# Reading a minibinder's interface with a DUF937 protein, swap by swap

The starting design was a 94-residue, two-helix minibinder set against a DUF937 domain-containing protein from Bacteroidota.

Target sequence, possibly one domain of the protein: MFDEILNIVKSHLGGNPEVADALPQDQAGAVHDEIATHIQDGIKNQAAEEGGIGGLLSSLKDSLTSGSPVTGAIEGGLAATLASKFGLSPAITGAIAGALPGILQKFTNKVNDPDDESITPQSLESSLADKFKTDNK

Starting binder: HQHQRQERERELERQLERTGLMIIIVLIIMDMLEEMFQEAVRRAASAGSAAERARYNRQIRQAAENYEEARSLLQELRERSRELKEELRRLRNN

A model of the two together, with the target as the first chain:
Amino acid sequence: MFDEILNIVKSHLGGNPEVADALPQDQAGAVHDEIATHIQDGIKNQAAEEGGIGGLLSSLKDSLTSGSPVTGAIEGGLAATLASKFGLSPAITGAIAGALPGILQKFTNKVNDPDDESITPQSLESSLADKFKTDNK
Amino acid sequence: HQHQRQERERELERQLERTGLMIIIVLIIMDMLEEMFQEAVRRAASAGSAAERARYNRQIRQAAENYEEARSLLQELRERSRELKEELRRLRNN
């Protein structure tokens, strides 16, 4: 899953001339990794505020009908983190943060295409389910 | 009536974006849960006491339960996203 997020980050930012032309080539890989890591860290932080991953899942399920700001916690701080770790200008960090919704939309389109099998949790679920059924409960 | 169509289109686009972000979050959670599961399995296998092994077995069960909850939510989100995309397609095709 992280690798798939990373690939979409690379593709989306590579297609944005404002970012692609301004981002130093020797930093591009690390910047893309940090964006994917920031998304994961944002989820970890939000889970901690909600009483763990189970609590976060319950909050997401409740927000299907009400519109929760959980997504804002994930997007928050990205520009500051990139500026701090990579010395990127506010123009570049702002462009990257502003591109995040488009990155997520491309990822969503890929995972929801019935003809696209490149992103699926089914193989992971089968392995986990078999392990639980054969191990001591 | 054209204003109403444009208003509806913008609302559907917002809903699709939010649903897509939730799908991404859930997929990342499932990846994290797999890592937590595999780590707990490794630690249970090398546990030095029955109490330590029992602790890791509880972590294994919790990860499995959270994974099943995340999978169920993912399925709901995918269905919603499909419905929104189809409604947008119909609206845009007149």

The binder's first helix laid a hydrophobic stretch, roughly Leu21 to Phe37, against target residues including Ile43, Leu60, Phe107 and Leu128. Its second helix touched the target's Leu57 and Leu64 and made polar contacts with Glu125 and Asn112. Every structure and effect here was predicted, and none comes from a binding measurement.

Each mutant was compared with the baseline, meaning the best design up to that point. All swaps were in the binder.

## 1. Positions 27, 28, 66 and 70

The first mutant combined leucine 27 to tyrosine, isoleucine 28 to alanine, asparagine 66 to serine and alanine 70 to proline. It ranked lower, and could not be placed reliably on the target. Leu27 had rested on the target's Met1, Phe107 and Val111, and Ile28 on its Ile5 and Ile43. Disturbing that packing could have been responsible, as could putting proline, a helix breaker, into the second helix.

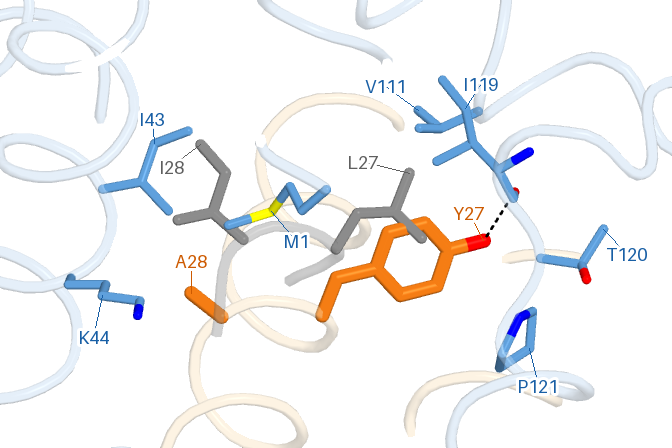
Leucine 27 to tyrosine and isoleucine 28 to alanine near the target's Met1, Ile43 and Val111, with old side chains gray, new ones orange and target residues blue. Dashes in these pictures mark polar contacts in a single prediction; the text counts only contacts that most of the models share.

## 2. Position 25

Swapping isoleucine 25 to methionine increased predicted affinity. Isoleucine had touched the target's Ile43 and Ile74, whereas methionine kept Ile43 and reached Leu60 and Val70. Its longer, unbranched side chain probably fitted more easily among these hydrophobic groups. Met25 entered the baseline.

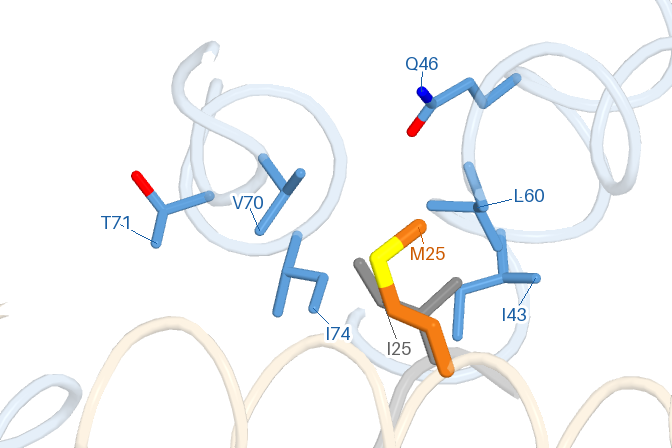
Isoleucine 25 to methionine among the target's Ile43, Leu60, Val70 and Ile74.

## 3. Position 67

Tyrosine 67 to arginine was predicted to diminish binding. The tyrosine had packed against the target's Leu124, and with arginine no dependable complex emerged. Although the target's acidic Glu125 lay nearby, a flexible, charged chain was apparently a poor substitute for a ring.

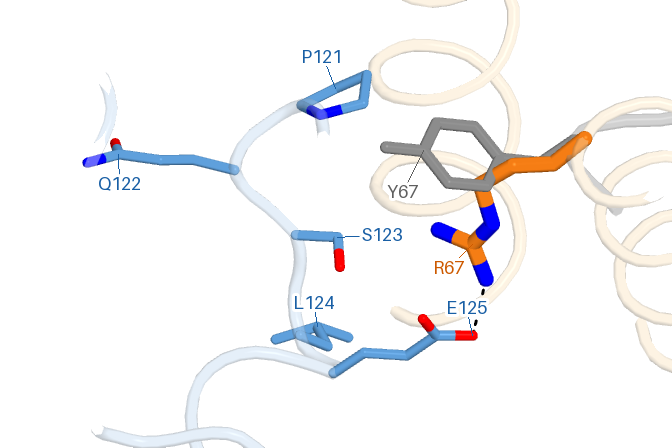
Tyrosine 67 to arginine beside the target's Pro121, Leu124 and Glu125.

## 4. Positions 25 and 53

With methionine 25 to leucine and arginine 53 to glutamate, the design ranked lower. Its placement became uncertain. Met25 had bridged the target's Ile43, Leu60 and Val70, while Arg53 had no lasting contact. That made the shorter, branched leucine the likelier cause, although the charge reversal could not be excluded.

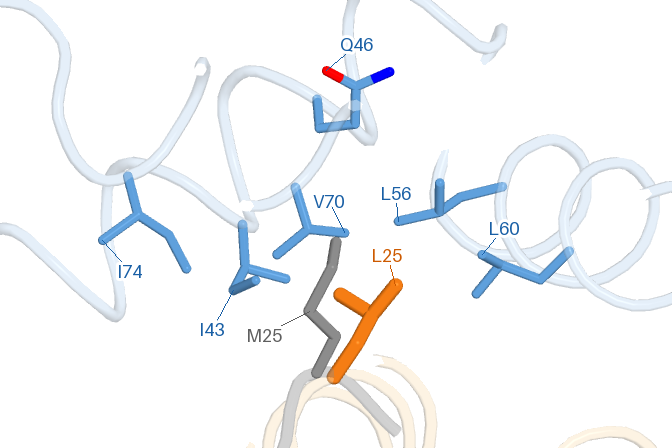
Methionine 25 to leucine near the target's Ile43, Leu60 and Val70.

## 5. Position 24

Isoleucine 24 to valine left predicted affinity about the same. Valine still met the target's Phe107 and Thr108 but no longer reached Val111, so the extra carbon seemed dispensable here. The baseline kept isoleucine.

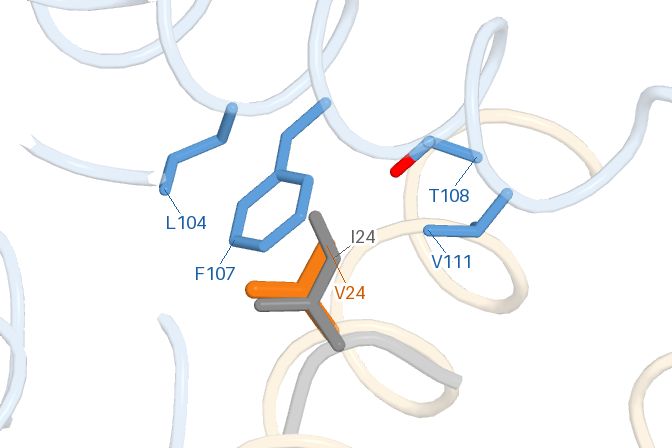
Isoleucine 24 to valine against the target's Phe107, Thr108 and Val111.

## 6. Positions 18 and 68

Together, arginine 18 to glutamine and glutamate 68 to glutamine were predicted to boost binding. Arg18 had hydrogen-bonded to the target backbone at Ser63 and Gly67. Gln18 instead lay against the target's Pro69 and bonded to the backbone of Val70, in the same loop as Gly67. Neutralizing position 68 removed a negative charge from beside the target's Glu125, probably easing repulsion. Either swap could have supplied the gain, and both were kept.

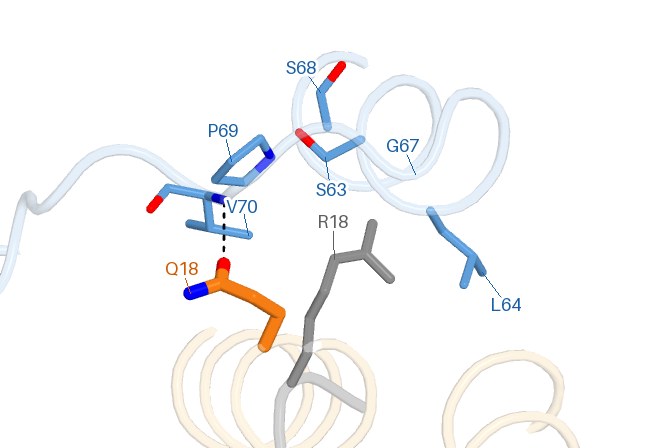
Arginine 18 to glutamine near the target's Ser63, Gly67, Pro69 and Val70.

## 7. Positions 24 and 66

Predicted affinity decreased when isoleucine 24 to valine was paired with asparagine 66 to aspartate. Position 24 still touched the target's Phe107, and Asp66 settled against its Ile53, an unfriendly neighbor for a charge. Elsewhere, binder Leu27 lost the target's Pro121, and binder Asp31 lost a hydrogen bond to the Met1 backbone. These changes did not single out a cause.

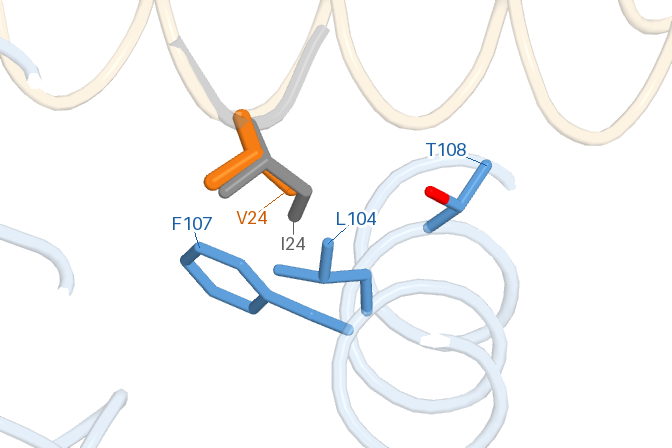
Isoleucine 24 to valine near the target's Leu104, Phe107 and Thr108.

## 8. Positions 29, 37, 67 and 69

This mutant carried isoleucine 29 to alanine, phenylalanine 37 to tyrosine, tyrosine 67 to histidine and glutamate 69 to valine, and it ranked higher. Ala29 only grazed the target's Leu56 and Leu57, where isoleucine had packed, but Val69 now pressed on Leu57, a better chemical match than glutamate. Tyr37 added the target's Leu124 to its Leu128 contact. His67 also met Leu124, giving up tyrosine's hydrogen bond to the target's Gln122 backbone. All four swaps went forward, their separate contributions unknown.

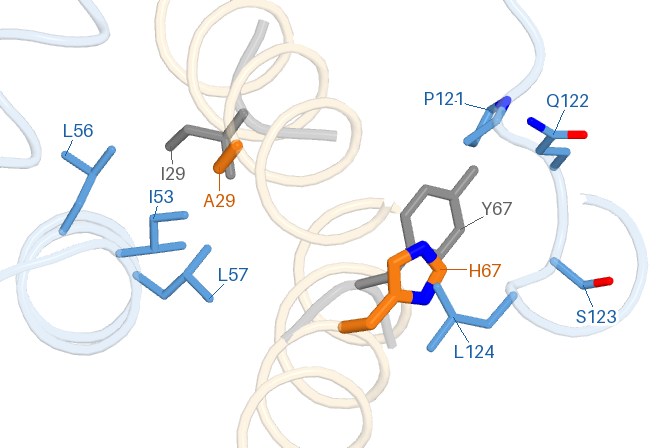
Tyrosine 67 to histidine and isoleucine 29 to alanine, with the target's Leu56, Leu57, Gln122 and Leu124.

## 9. Position 45

Alanine 45 to arginine made no appreciable difference to the ranking. Arginine reached the target's Phe132, where alanine had made no steady contact, and binder Gln38 picked up Ser127 and Lys131. These additions at the rim apparently counted for little, and Ala45 stayed.

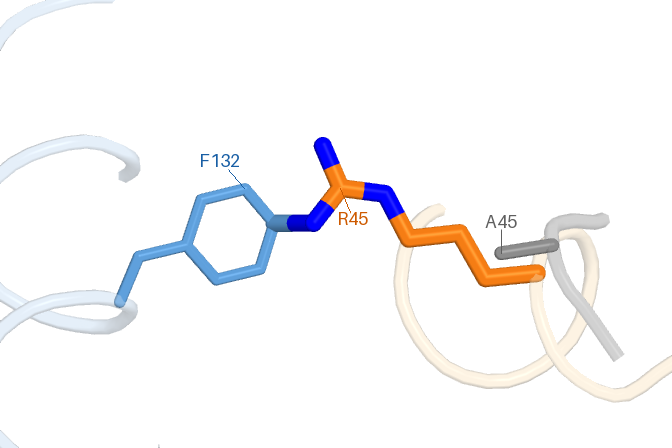
Alanine 45 to arginine beside the target's Phe132.

## 10. Position 66

On its own, asparagine 66 to aspartate left predicted affinity essentially unchanged. Both side chains merely brushed the target's Gly54 and Leu57, which suggested little cost for a charge this loosely placed. The swap was not adopted.

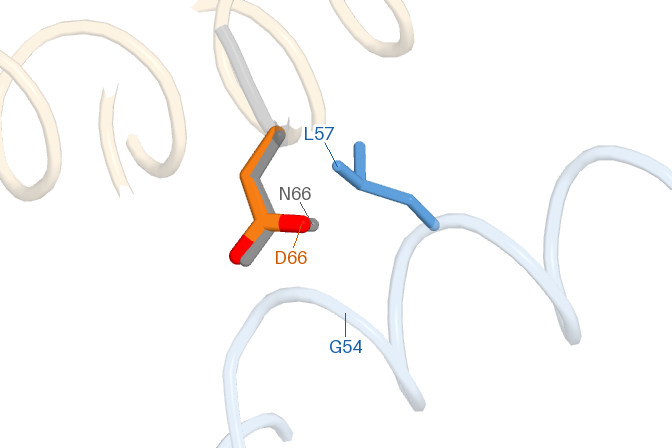
Asparagine 66 to aspartate near the target's Gly54 and Leu57.

## 11. Positions 23, 25, 66 and 67

Combining isoleucine 23 to threonine, methionine 25 to isoleucine, asparagine 66 to aspartate and histidine 67 to tyrosine was predicted to diminish binding. Thr23 kept the target's Val111 but brought a hydroxyl to that nonpolar contact. Ile25 held the target's Ile43 and Leu60, trading Ala73 for Leu56, while contacts at 66 and 67 stayed as they were. Given mutant 2, losing methionine was a plausible cause, though not an isolated one.

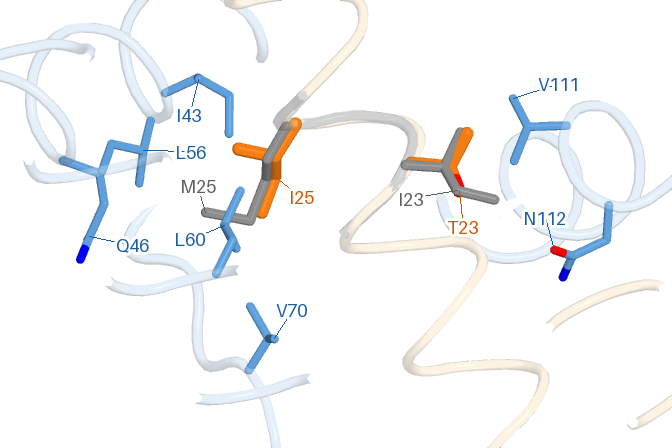
Methionine 25 to isoleucine and isoleucine 23 to threonine, with the target's Ile43, Leu56, Leu60 and Val111.

## 12. Positions 28 and 34

Isoleucine 28 to alanine plus glutamate 34 to alanine sharply decreased predicted affinity. Ile28 had packed against the target's Met1, Gln40 and Ile43, whereas alanine scarcely reached its neighbors. Position 34 moved from the target's Leu124 to Gln122, and binder Leu27 and Asp31 lost their hold on Met1. An underfilled space at 28 was a reasonable explanation, but the second swap may have shared the blame.

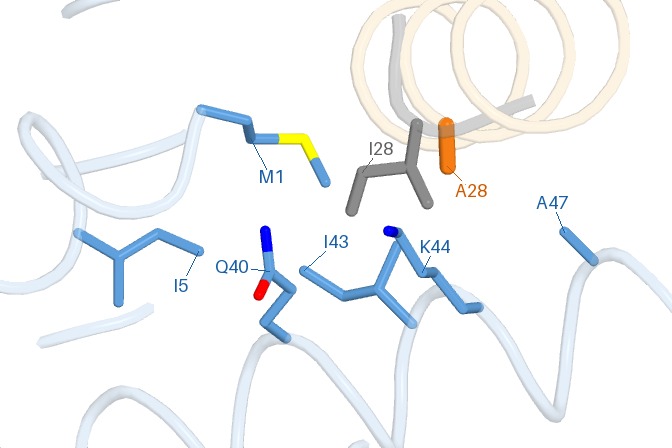
Isoleucine 28 to alanine facing the target's Met1, Gln40 and Ile43.

## 13. Position 61

The arginine 61 to isoleucine mutant ranked about level with the baseline. Neither side chain engaged the target consistently. Binder Tyr37 and Ala64 gained the target's Phe132, and Arg71 formed a salt bridge with its Glu125, yet no net benefit followed. Arg61 remained.

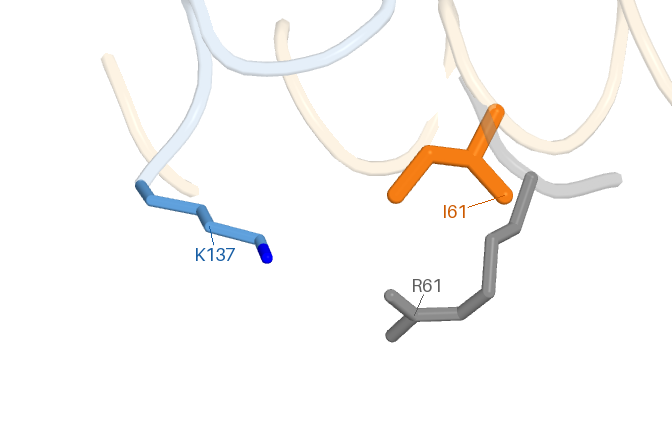
Arginine 61 to isoleucine, shown with the target's Lys137.

## 14. Positions 23, 24, 28 and 67

Predicted affinity increased with isoleucine 23 to valine, isoleucine 24 to valine, isoleucine 28 to valine and histidine 67 to tyrosine. Val23 added the target's Phe107 to Val111. Val24 kept Phe107 and exchanged Thr108 and Val111 for Ile5 and Ile43, while Val28 retained only Ile43. Tyr67 spread across the target's Pro121, Leu124, Glu125 and Leu128, hydrogen-bonding to Glu125 and the Pro121 backbone.

The smaller valines may have let the helix settle differently while staying hydrophobic. Val24 and Tyr67 had each appeared in lower-ranked mutants, so context seemed to matter. The whole set joined the baseline.

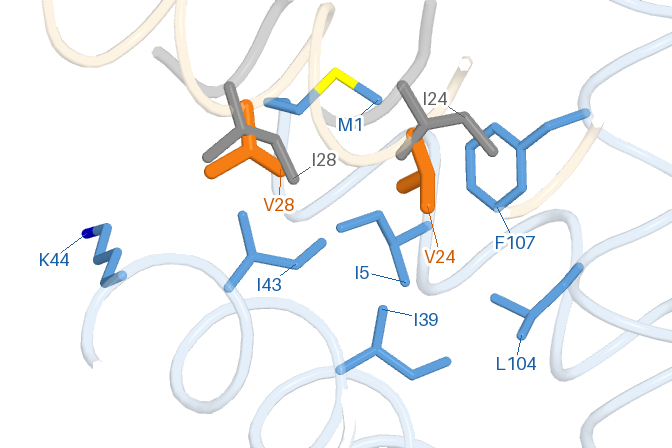
Isoleucine 24 to valine and isoleucine 28 to valine near the target's Ile5, Ile43 and Phe107.

## 15. Position 81

Serine 81 to tyrosine ranked far lower. Serine had sat against the target's Thr108 and hydrogen-bonded to Asn112. Tyrosine bonded to Asn109 instead, and the binder shifted, with its Leu16, Thr19 and Val23 losing the target's Gln105, Thr108 and Phe107, respectively. The ring was probably too bulky for this close approach.

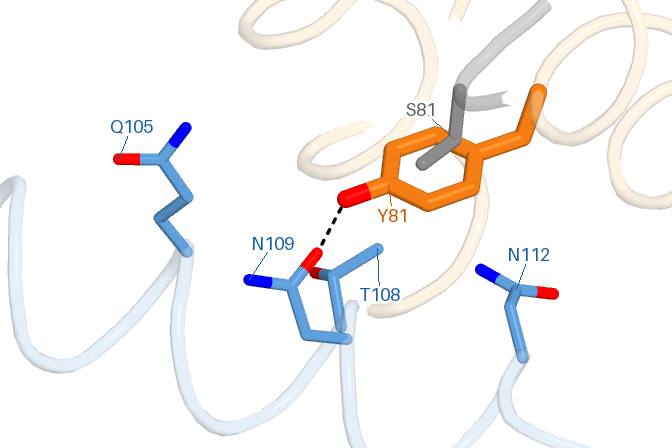
Serine 81 to tyrosine beside the target's Thr108, Asn109 and Asn112.

## 16. Positions 27 and 34

Leucine 27 to valine with glutamate 34 to aspartate was predicted to diminish binding. Val27 kept the target's Met1 but traded Ile119 for Phe107 and Val111. Glu34 had touched the target's Pro121 and hydrogen-bonded to Ser123, while aspartate, one carbon shorter, held neither. Lost reach at either position could have explained the drop.

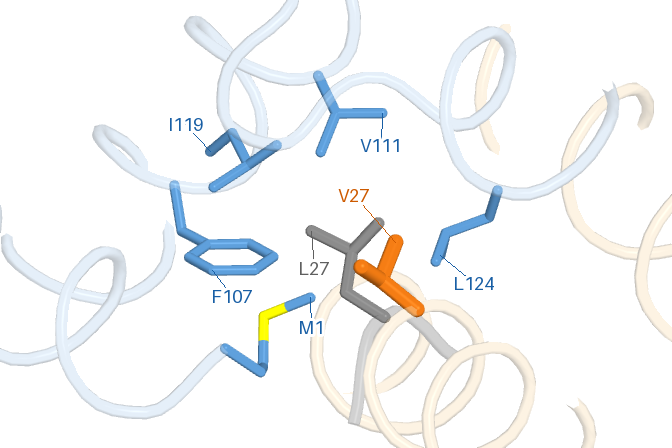
Leucine 27 to valine among the target's Met1, Phe107, Val111 and Ile119.

## 17. Position 45

On the newer baseline, alanine 45 to arginine had no clear effect on predicted affinity. This time neither residue made a stable target contact, consistent with a peripheral position. Alanine was retained.

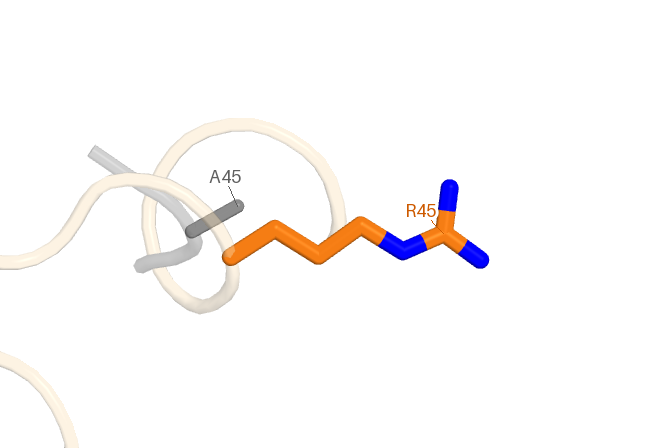
Alanine 45 to arginine, with no target residue close enough to draw.

## 18. Positions 18, 26, 31 and 34

A mutant with glutamine 18 to alanine, valine 26 to leucine, aspartate 31 to leucine and glutamate 34 to arginine showed a large decrease in predicted affinity. No trustworthy arrangement was found for it. Gln18 and Glu34 had hydrogen-bonded to the target's Val70 backbone and Ser123, Asp31 had touched its Met1, and Val26 had skimmed its Leu60. Replacing several polar contacts at once may have unsettled the binder, but no single swap could be blamed.

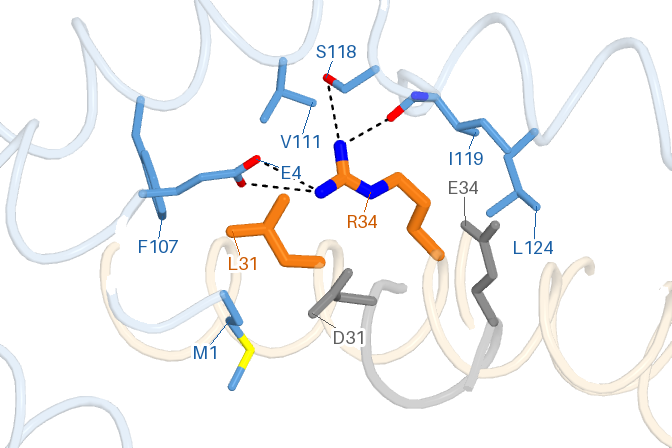
Glutamate 34 to arginine and aspartate 31 to leucine near the target's Met1, Glu4, Ile119 and Leu124.

## What the target wants from a binder

Mutant 14 was the best design overall, ranking far higher than the start with a confidently predicted interface. It differed from the start at Gln18, Val23, Val24, Met25, Val28, Ala29, Tyr37, Gln68 and Val69.

Final binder: HQHQRQERERELERQLEQTGLMVVMVLVAMDMLEEMYQEAVRRAASAGSAAERARYNRQIRQAAENYQVARSLLQELRERSRELKEELRRLRNN

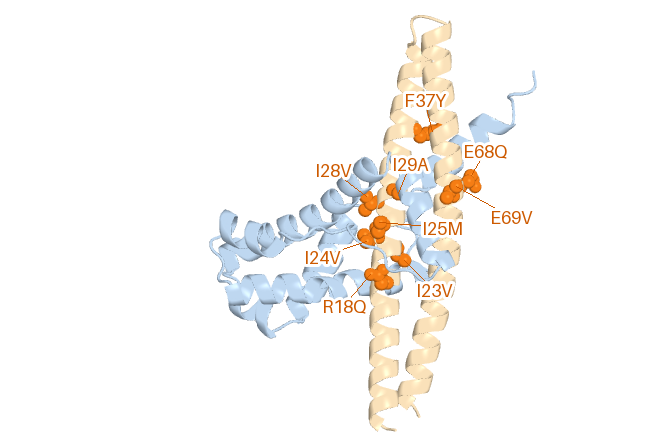
The final complex, with the target pale blue, the binder pale orange and side chains that differ from the start as orange spheres.

The predictions favored a hydrophobic first helix with carefully sized side chains. Methionine at binder position 25, facing the target's Ile43, Leu56, Leu60 and Val70, was the only gain traced to a single swap. Valines at 23, 24 and 28 together suited the surface around the target's Ile5, Ile43 and Phe107, with Leu27 covering its Met1 and Ile119.

The favored design also placed rings at binder positions 37 and 67 against the target's Leu124 and Leu128, and a small nonpolar group at 69 against its Leu57. Around this packing, it had Gln18 bonded to the target's Val70 backbone, Glu34 reaching its Ser123, a neutral residue at 68 and a small serine at 81 beside its Asn112.

The clearest things to avoid, by prediction, were arginine at 67 and a bulky ring at 81. Alanine at 28, leucine at 25 and replacements of Leu27 or Glu34 appeared only in lower-ranked combinations, so those warnings were less certain. Single swaps at binder positions 45, 61 and 66 offered little either way.